Q: The target is a predicted nucleic-acid-binding protein from Prochlorococcus marinus, implicated in transcription termination.

Target sequence, possibly a single domain: MSQPPILRRCVACKKVLDRKYFLKVTRDFQNGVVFSGGMGRSAYLCPTESCFQEALKRKRLQKSLRCDIHSSVFNMLQKQLNTCIDSDTEA

Starting antibody Fv, with heavy (HC) and light (LC) chains each numbered sequentially: VH: EVQLLESGGGLVQPGGSLRLSCAASGFTFSLAMMSWVRQAPGKGLEWVSAIPRYDGPTYYADSVKGRFTISRDNSKNTLYLQMNSLRAEDTAVYYCVKVQIYADDGPTIALRSWGRGTTVTVSS VL: QSVLTQPPSVSEAPGQRVTIACSGSSSNIGAGGVSWYQQLPGKAPTLLIYYNDKRRSGVSDRFSGSKSGTSASLAISGLQSEDEADYYCAADDSSTTDTVFGGGTKVTVL

The predicted pose of the binder on its target:
Amino acid sequence: MSQPPILRRCVACKKVLDRKYFLKVTRDFQNGVVFSGGMGRSAYLCPTESCFQEALKRKRLQKSLRCDIHSSVFNMLQKQLNTCIDSDTEA
Amino acid sequence: EVQLLESGGGLVQPGGSLRLSCAASGFTFSLAMMSWVRQAPGKGLEWVSAIPRYDGPTYYADSVKGRFTISRDNSKNTLYLQMNSLRAEDTAVYYCVKVQIYADDGPTIALRSWGRGTTVTVSS
Amino acid sequence: QSVLTQPPSVSEAPGQRVTIACSGSSSNIGAGGVSWYQQLPGKAPTLLIYYNDKRRSGVSDRFSGSKSGTSASLAISGLQSEDEADYYCAADDSSTTDTVFGGGTKVTVL
Repeated sequence: MSQPPILRRCVACKKVLDRKYFLKVTRDFQNGVVFSGGMGRSAYLCPTESCFQEALKRKRLQKSLRCDIHSSVFNMLQKQLNTCIDSDTEA
Repeated sequence: EVQLLESGGGLVQPGGSLRLSCAASGFTFSLAMMSWVRQAPGKGLEWVSAIPRYDGPTYYADSVKGRFTISRDNSKNTLYLQMNSLRAEDTAVYYCVKVQIYADDGPTIALRSWGRGTTVTVSS
Repeated sequence: QSVLTQPPSVSEAPGQRVTIACSGSSSNIGAGGVSWYQQLPGKAPTLLIYYNDKRRSGVSDRFSGSKSGTSASLAISGLQSEDEADYYCAADDSSTTDTVFGGGTKVTVL
């Protein structure tokens, strides 16, 4: 018997999918906003340019995590997004 | 270019163990979801396992759950598959795969880049 | 048995068109996208089509994909001898989180 999905909701488009399909960001109680290993509130985002831009425009991550988010977090999310949608021409 | 090179295959008796490795280059390994897919001689493709980037949850086919462990070492750009309690039906070519996720109109993945494979033979 | 159903083989003369059906369910093809893989004899599979109908860069426009409901199709037009290969469809299953494959279809050019 395969494992049942662990469902989460994209903060931008509200789509509900298994957590493996999302980028994850966590507000860690001690270390601020982290991408893995944190303890605290998490937010999930589809790895698509449209959801990333919606999150930027409407502050979806800030609202979900209930905190301000430094631009370096968004730069890292863009880098992760690029890896998820990379083309055949990546060297 | 993306390159994936599997190693660690060989001949093993039933009940034995093997550890497969996949050396990766040409992309930011730590940010990629990776998978193992196998193909028994003369048979079709069978998904075995997947691992998200970083310390996310791991995923297994029912046929290997409890016996196989997928892992990664991002500092070495290497994907692993620890195979324990091997059975004759585990005999296959094992492929290392870079997974691409597309979610614009629904959850979609593609098995984007494949290694050449490494052969595991489980026989008395 | 494979979770997705494909015909075991199809064949046609050079220059003609073949289609390969891939039948699934509401939890896999019906819930998300389909990808298609070509496996030449003795080689590893390669990605042809992703997200139902998107060709991977460098793949000939003779290959096309489509999806309707819980079924998908790969078409090869202008069939050539180098197209002789096994072809697999794949999708994620939303209920199990597995990636599932079809059983493969051998294309023969007559």

A: All structures and binding effects here are computed, not measured.

Q: The first trial is HC P57D, in CDR-H2, where proline rests against target R19. What happens?

A: The substitution is expected to enhance affinity, and it enters the baseline. Aspartate keeps the contact and adds a salt bridge to R19, a charge pairing that probably explains the gain.

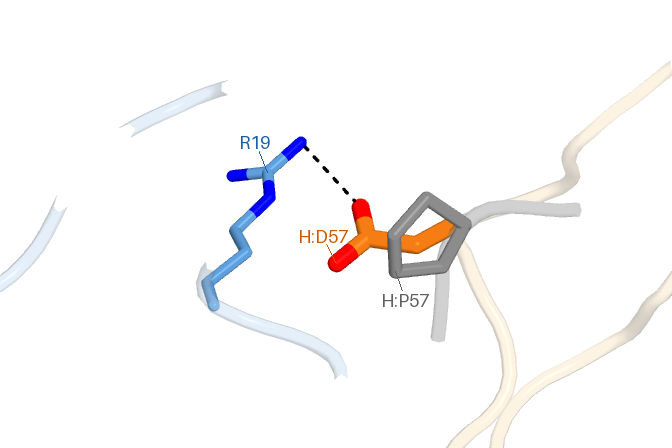
HC P57D beside target R19, with the old side chain gray, the new one orange and target residues blue. Dashes in these pictures mark polar contacts in a single prediction; only those that persist from model to model count as bonds in the text.

Q: LC G32 in CDR-L1 has no steady contact with the target. What does LC G32F do?

A: It should enhance affinity, so the baseline takes it too. Phenylalanine lies against target Y21, which also gains a contact with HC I109. Covering that aromatic side chain with nonpolar surface is the likely benefit.

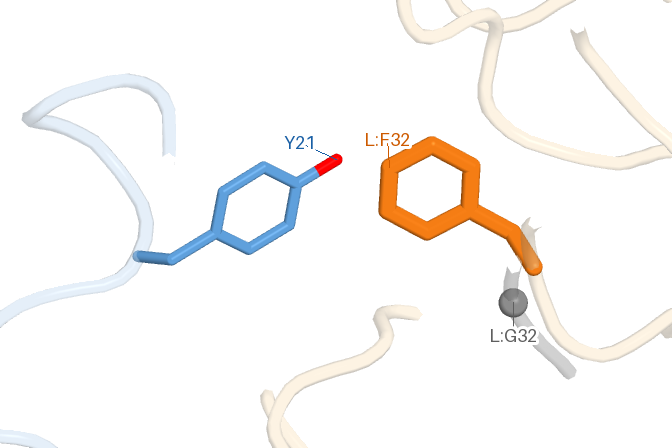
LC G32F with target Y21.

Q: HC L31 in CDR-H1 sits against K79, Q80 and T83 on a target helix. How does HC L31I fare?

A: Reduced affinity is expected, and leucine stays. Isoleucine touches Q80 and T83 but loses K79, while HC Y54 gains a hydrogen bond to the target's R19 backbone. Branching closer to the main chain may fit this helix less well.

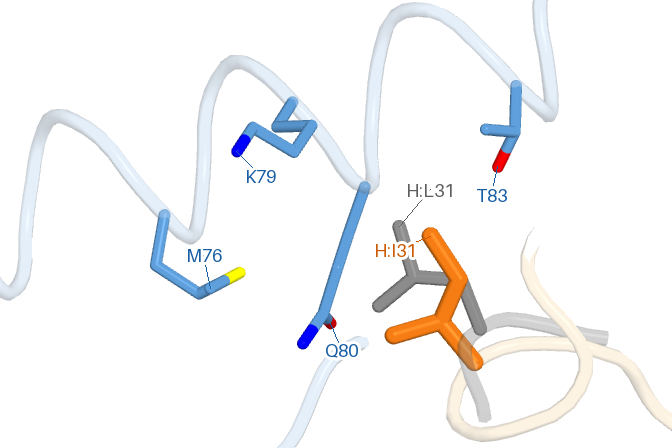
HC L31I with target M76, K79, Q80 and T83.

Q: And HC L31D, replacing the same leucine against that helix?

A: That is expected to reduce affinity sharply and is dropped. Aspartate only grazes target Q80 and T83 and forms no salt bridge with K79. A short, charged group seems a poor replacement for leucine's nonpolar bulk.

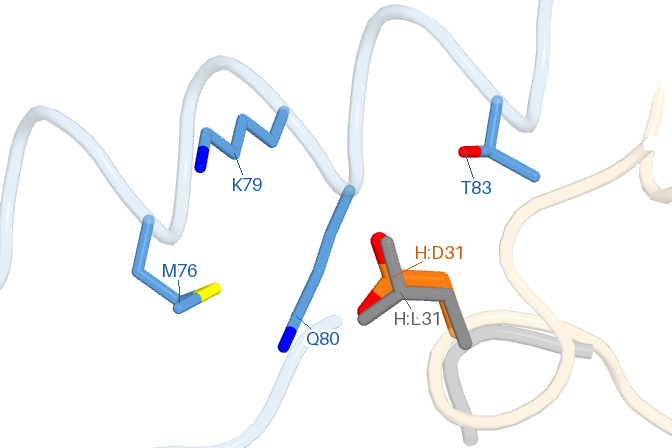
HC L31D with target M76, K79, Q80 and T83.

Q: HC Y54 in CDR-H2 contacts target F35, S36 and Q80, and hydrogen-bonds to Q80. What about HC Y54H?

A: Predicted affinity is reduced, so tyrosine remains. Histidine trades those contacts for target K24 and a hydrogen bond to the R19 backbone. The smaller ring apparently cannot span the site that tyrosine fills.

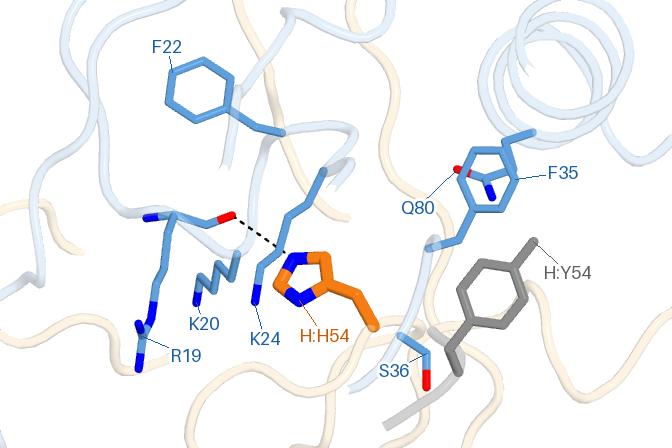
HC Y54H with target R19, K20, F22, K24, F35, S36 and Q80.

Q: Next is HC D104R in CDR-H3, where the aspartate makes no consistent target contact. What follows?

A: The charge reversal is expected to reduce affinity and is not kept. Arginine merely brushes target D86, without a salt bridge. The contacts don't explain the loss.

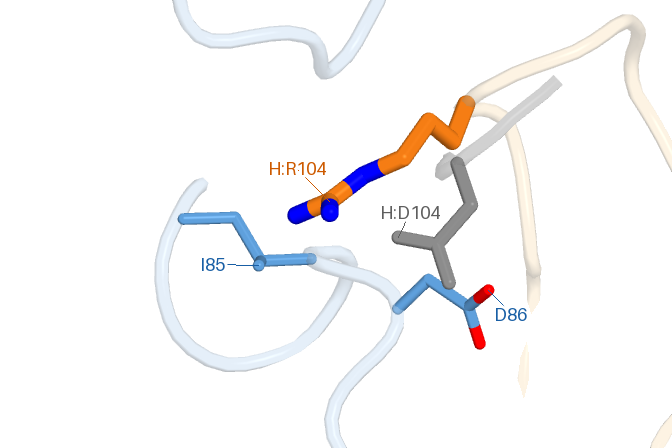
HC D104R with target I85 and D86.

Q: HC Y59 in CDR-H2 lies against target Q3, D18 and K20, hydrogen-bonding to D18. How does HC Y59R compare?

A: It is predicted to reduce affinity, leaving the baseline unchanged. Arginine retains Q3 and forms a salt bridge with D18, but brings positive charge near target R19 and K20. HC D57 also ends up near the like-charged D18. Repulsion and lost ring packing may outweigh the bridge and new hydrogen bonds elsewhere.

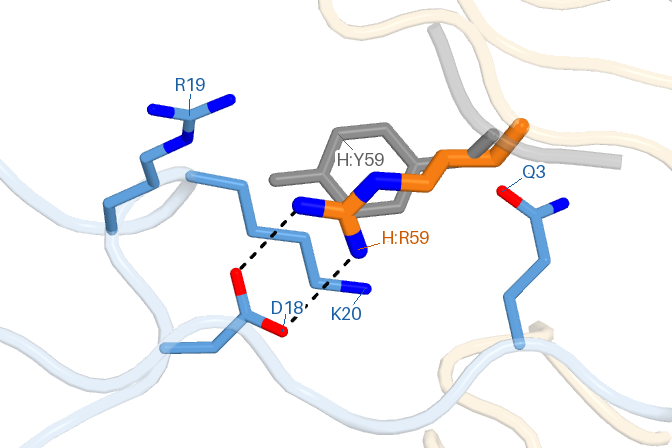
HC Y59R with target Q3, D18, R19 and K20.

Q: In CDR-H3, HC P107 touches target L17, Y21 and P47. What comes of HC P107K?

A: It is expected to enhance affinity greatly and joins the baseline. Lysine keeps L17 and Y21, gives up P47 and makes no salt bridge. HC A103 now contacts target C84, the HC D105 backbone hydrogen-bonds to K15, and LC Y50 hydrogen-bonds to D86, though HC I109 leaves Y21. Removing proline's constraint may let the loop settle better while lysine's hydrocarbon stem preserves packing.

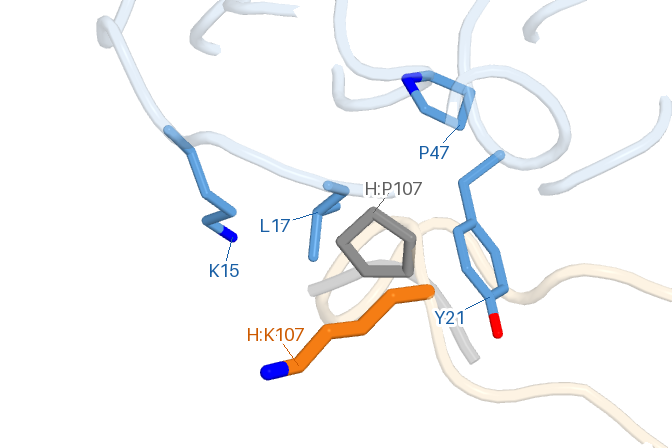
HC P107K with target K15, L17, Y21 and P47.

Q: LC R56 in CDR-L2 only skims target D88 and E90 in this baseline. Does LC R56K matter?

A: Expected affinity is essentially unchanged, and arginine stays. Lysine just brushes D88, and HC R53 loses contact with target Q80. Either positive side chain seems adequate at so loose a contact.

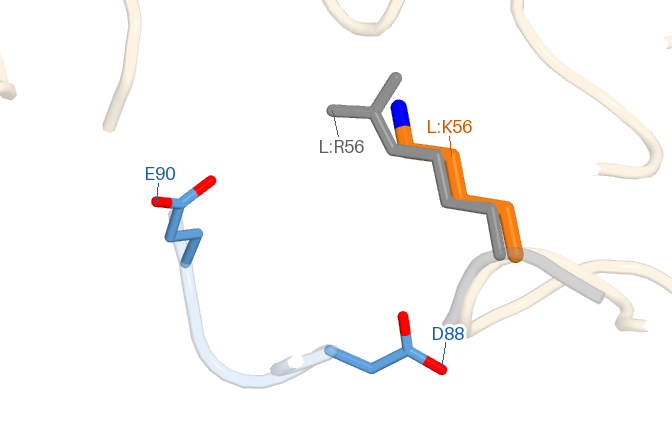
LC R56K with target D88 and E90.

Q: HC A103 in CDR-H3 touches target C84 and I85, with a backbone-to-backbone hydrogen bond to C84. What does HC A103S bring?

A: No appreciable change in affinity is predicted, so alanine is retained. Serine preserves that bond and adds another to the C84 backbone, but loses I85. The gain and loss may cancel.

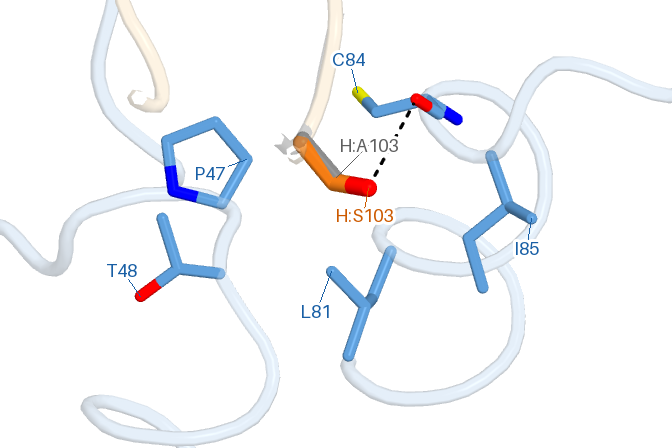
HC A103S with target P47, T48, L81, C84 and I85.

Q: HC Y59 now touches target D18 and K20, still hydrogen-bonding to D18. What about HC Y59M?

A: Affinity is expected to be much reduced, and the substitution is discarded. Methionine keeps only K20. HC Y54 shifts toward target R19 and K24, losing F35 and its Q80 hydrogen bond, and HC R53 leaves Q80. Since arginine costs less here, a polar link to D18 probably helps anchor the loop.

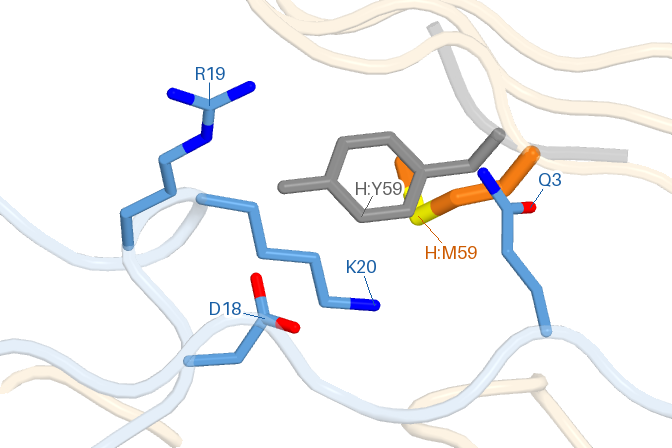
HC Y59M with target Q3, D18, R19 and K20.

Q: LC D98 in CDR-L3 hydrogen-bonds to target S2. How does LC D98W do?

A: A large reduction in affinity is expected, so aspartate stays. Tryptophan rests on S2 and Q3 without that bond. HC Y54 also loses its S36 contact and Q80 hydrogen bond, and HC D105 its bond to K15. The bulky ring may disturb the fit well beyond its own site.

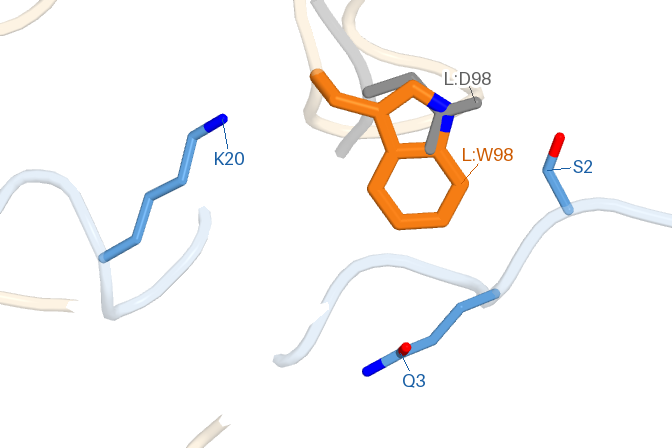
LC D98W with target S2, Q3 and K20.

Q: What happens with LC F32E, replacing the phenylalanine against target Y21?

A: It should reduce affinity substantially, and phenylalanine remains. Glutamate hardly reaches Y21, and added contacts from HC I109 to Y21 and HC L31 to target Q80 don't compensate. With phenylalanine also outperforming glycine, the site appears to favor a large nonpolar partner.

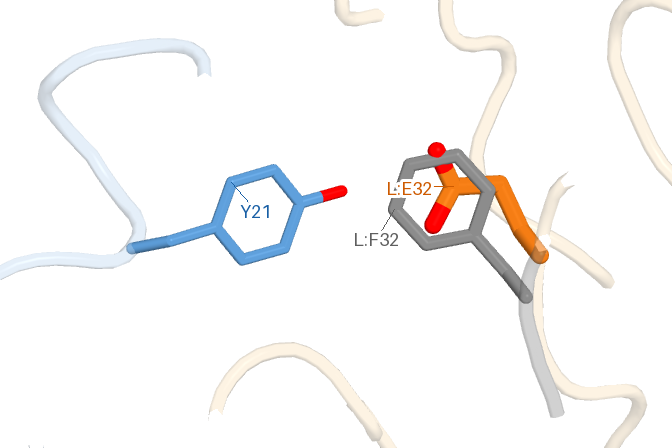
LC F32E with target Y21.

Q: HC D55 in CDR-H2 makes only glancing contact with target S36. What is the effect of HC D55N?

A: The prediction is reduced affinity, so it is left out. Asparagine grazes S36 in the same way, while target Q80 gains HC L31 and loses HC R53. The negative charge may matter, but these contacts give no clear reason.

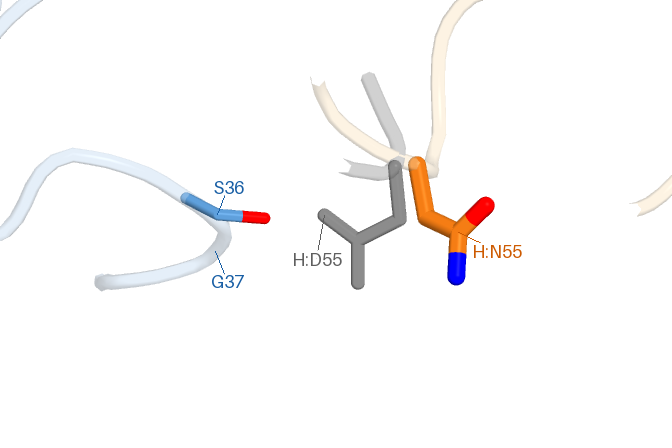
HC D55N with target S36 and G37.

Q: In the current baseline, HC L31 rests on target T83. What does HC L31K do?

A: It is expected to reduce affinity steeply, and leucine is kept. Lysine scarcely touches T83, and HC R53 loses target Q80, although HC D55 gains a hydrogen bond to the G37 backbone. Both charges fare worse than isoleucine here, suggesting a need for well-fitted nonpolar packing.

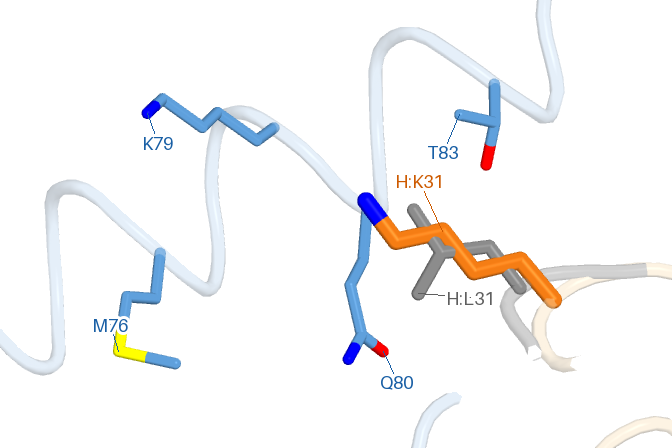
HC L31K with target M76, K79, Q80 and T83.

Q: Which design is best overall?

A: The one combining HC P57D, LC G32F and HC P107K. It is expected to enhance affinity greatly over the start, and its interface is predicted with confidence.

Final sequences: VH: EVQLLESGGGLVQPGGSLRLSCAASGFTFSLAMMSWVRQAPGKGLEWVSAIPRYDGDTYYADSVKGRFTISRDNSKNTLYLQMNSLRAEDTAVYYCVKVQIYADDGKTIALRSWGRGTTVTVSS VL: QSVLTQPPSVSEAPGQRVTIACSGSSSNIGAFGVSWYQQLPGKAPTLLIYYNDKRRSGVSDRFSGSKSGTSASLAISGLQSEDEADYYCAADDSSTTDTVFGGGTKVTVL

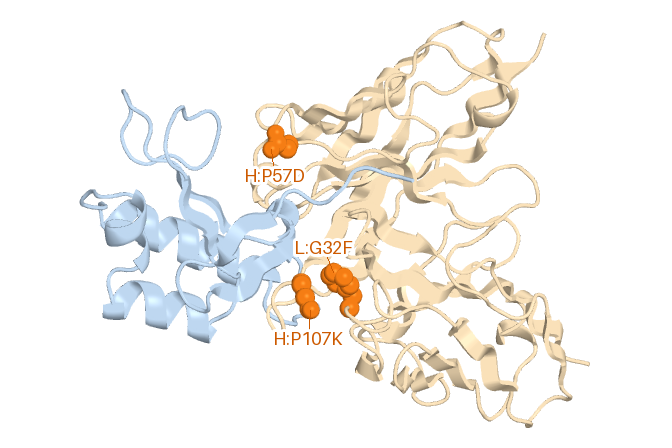
The whole final complex, with the target pale blue, the binder pale orange and side chains that differ from the start as orange spheres.

Q: What does this target want from a binder?

A: The predictions favor nonpolar cover for target Y21, supplied by LC F32 alongside HC I101 and K107, with lysine preferred over proline at HC 107. The charged D18, R19 and K20 stretch suits aspartate at HC 57 to pair with R19, and tyrosine at HC 59 to hydrogen-bond to D18 while lying against K20. The target helix around Q80 and T83 favors leucine at HC 31 and tyrosine at HC 54, and S2 favors the small, polar LC D98 over tryptophan.

Salt bridges from LC D92 to target K20 and from HC R112 to D88 and E90 also support the modelled interface, though no trial varies them. LC 56 tolerates lysine, and HC 103 tolerates serine.

The predictions argue against charge at HC 31, glutamate at LC 32, and arginine or methionine at HC 59. They also favor keeping HC D55 and D104, so a residue with little target contact is not necessarily free to change.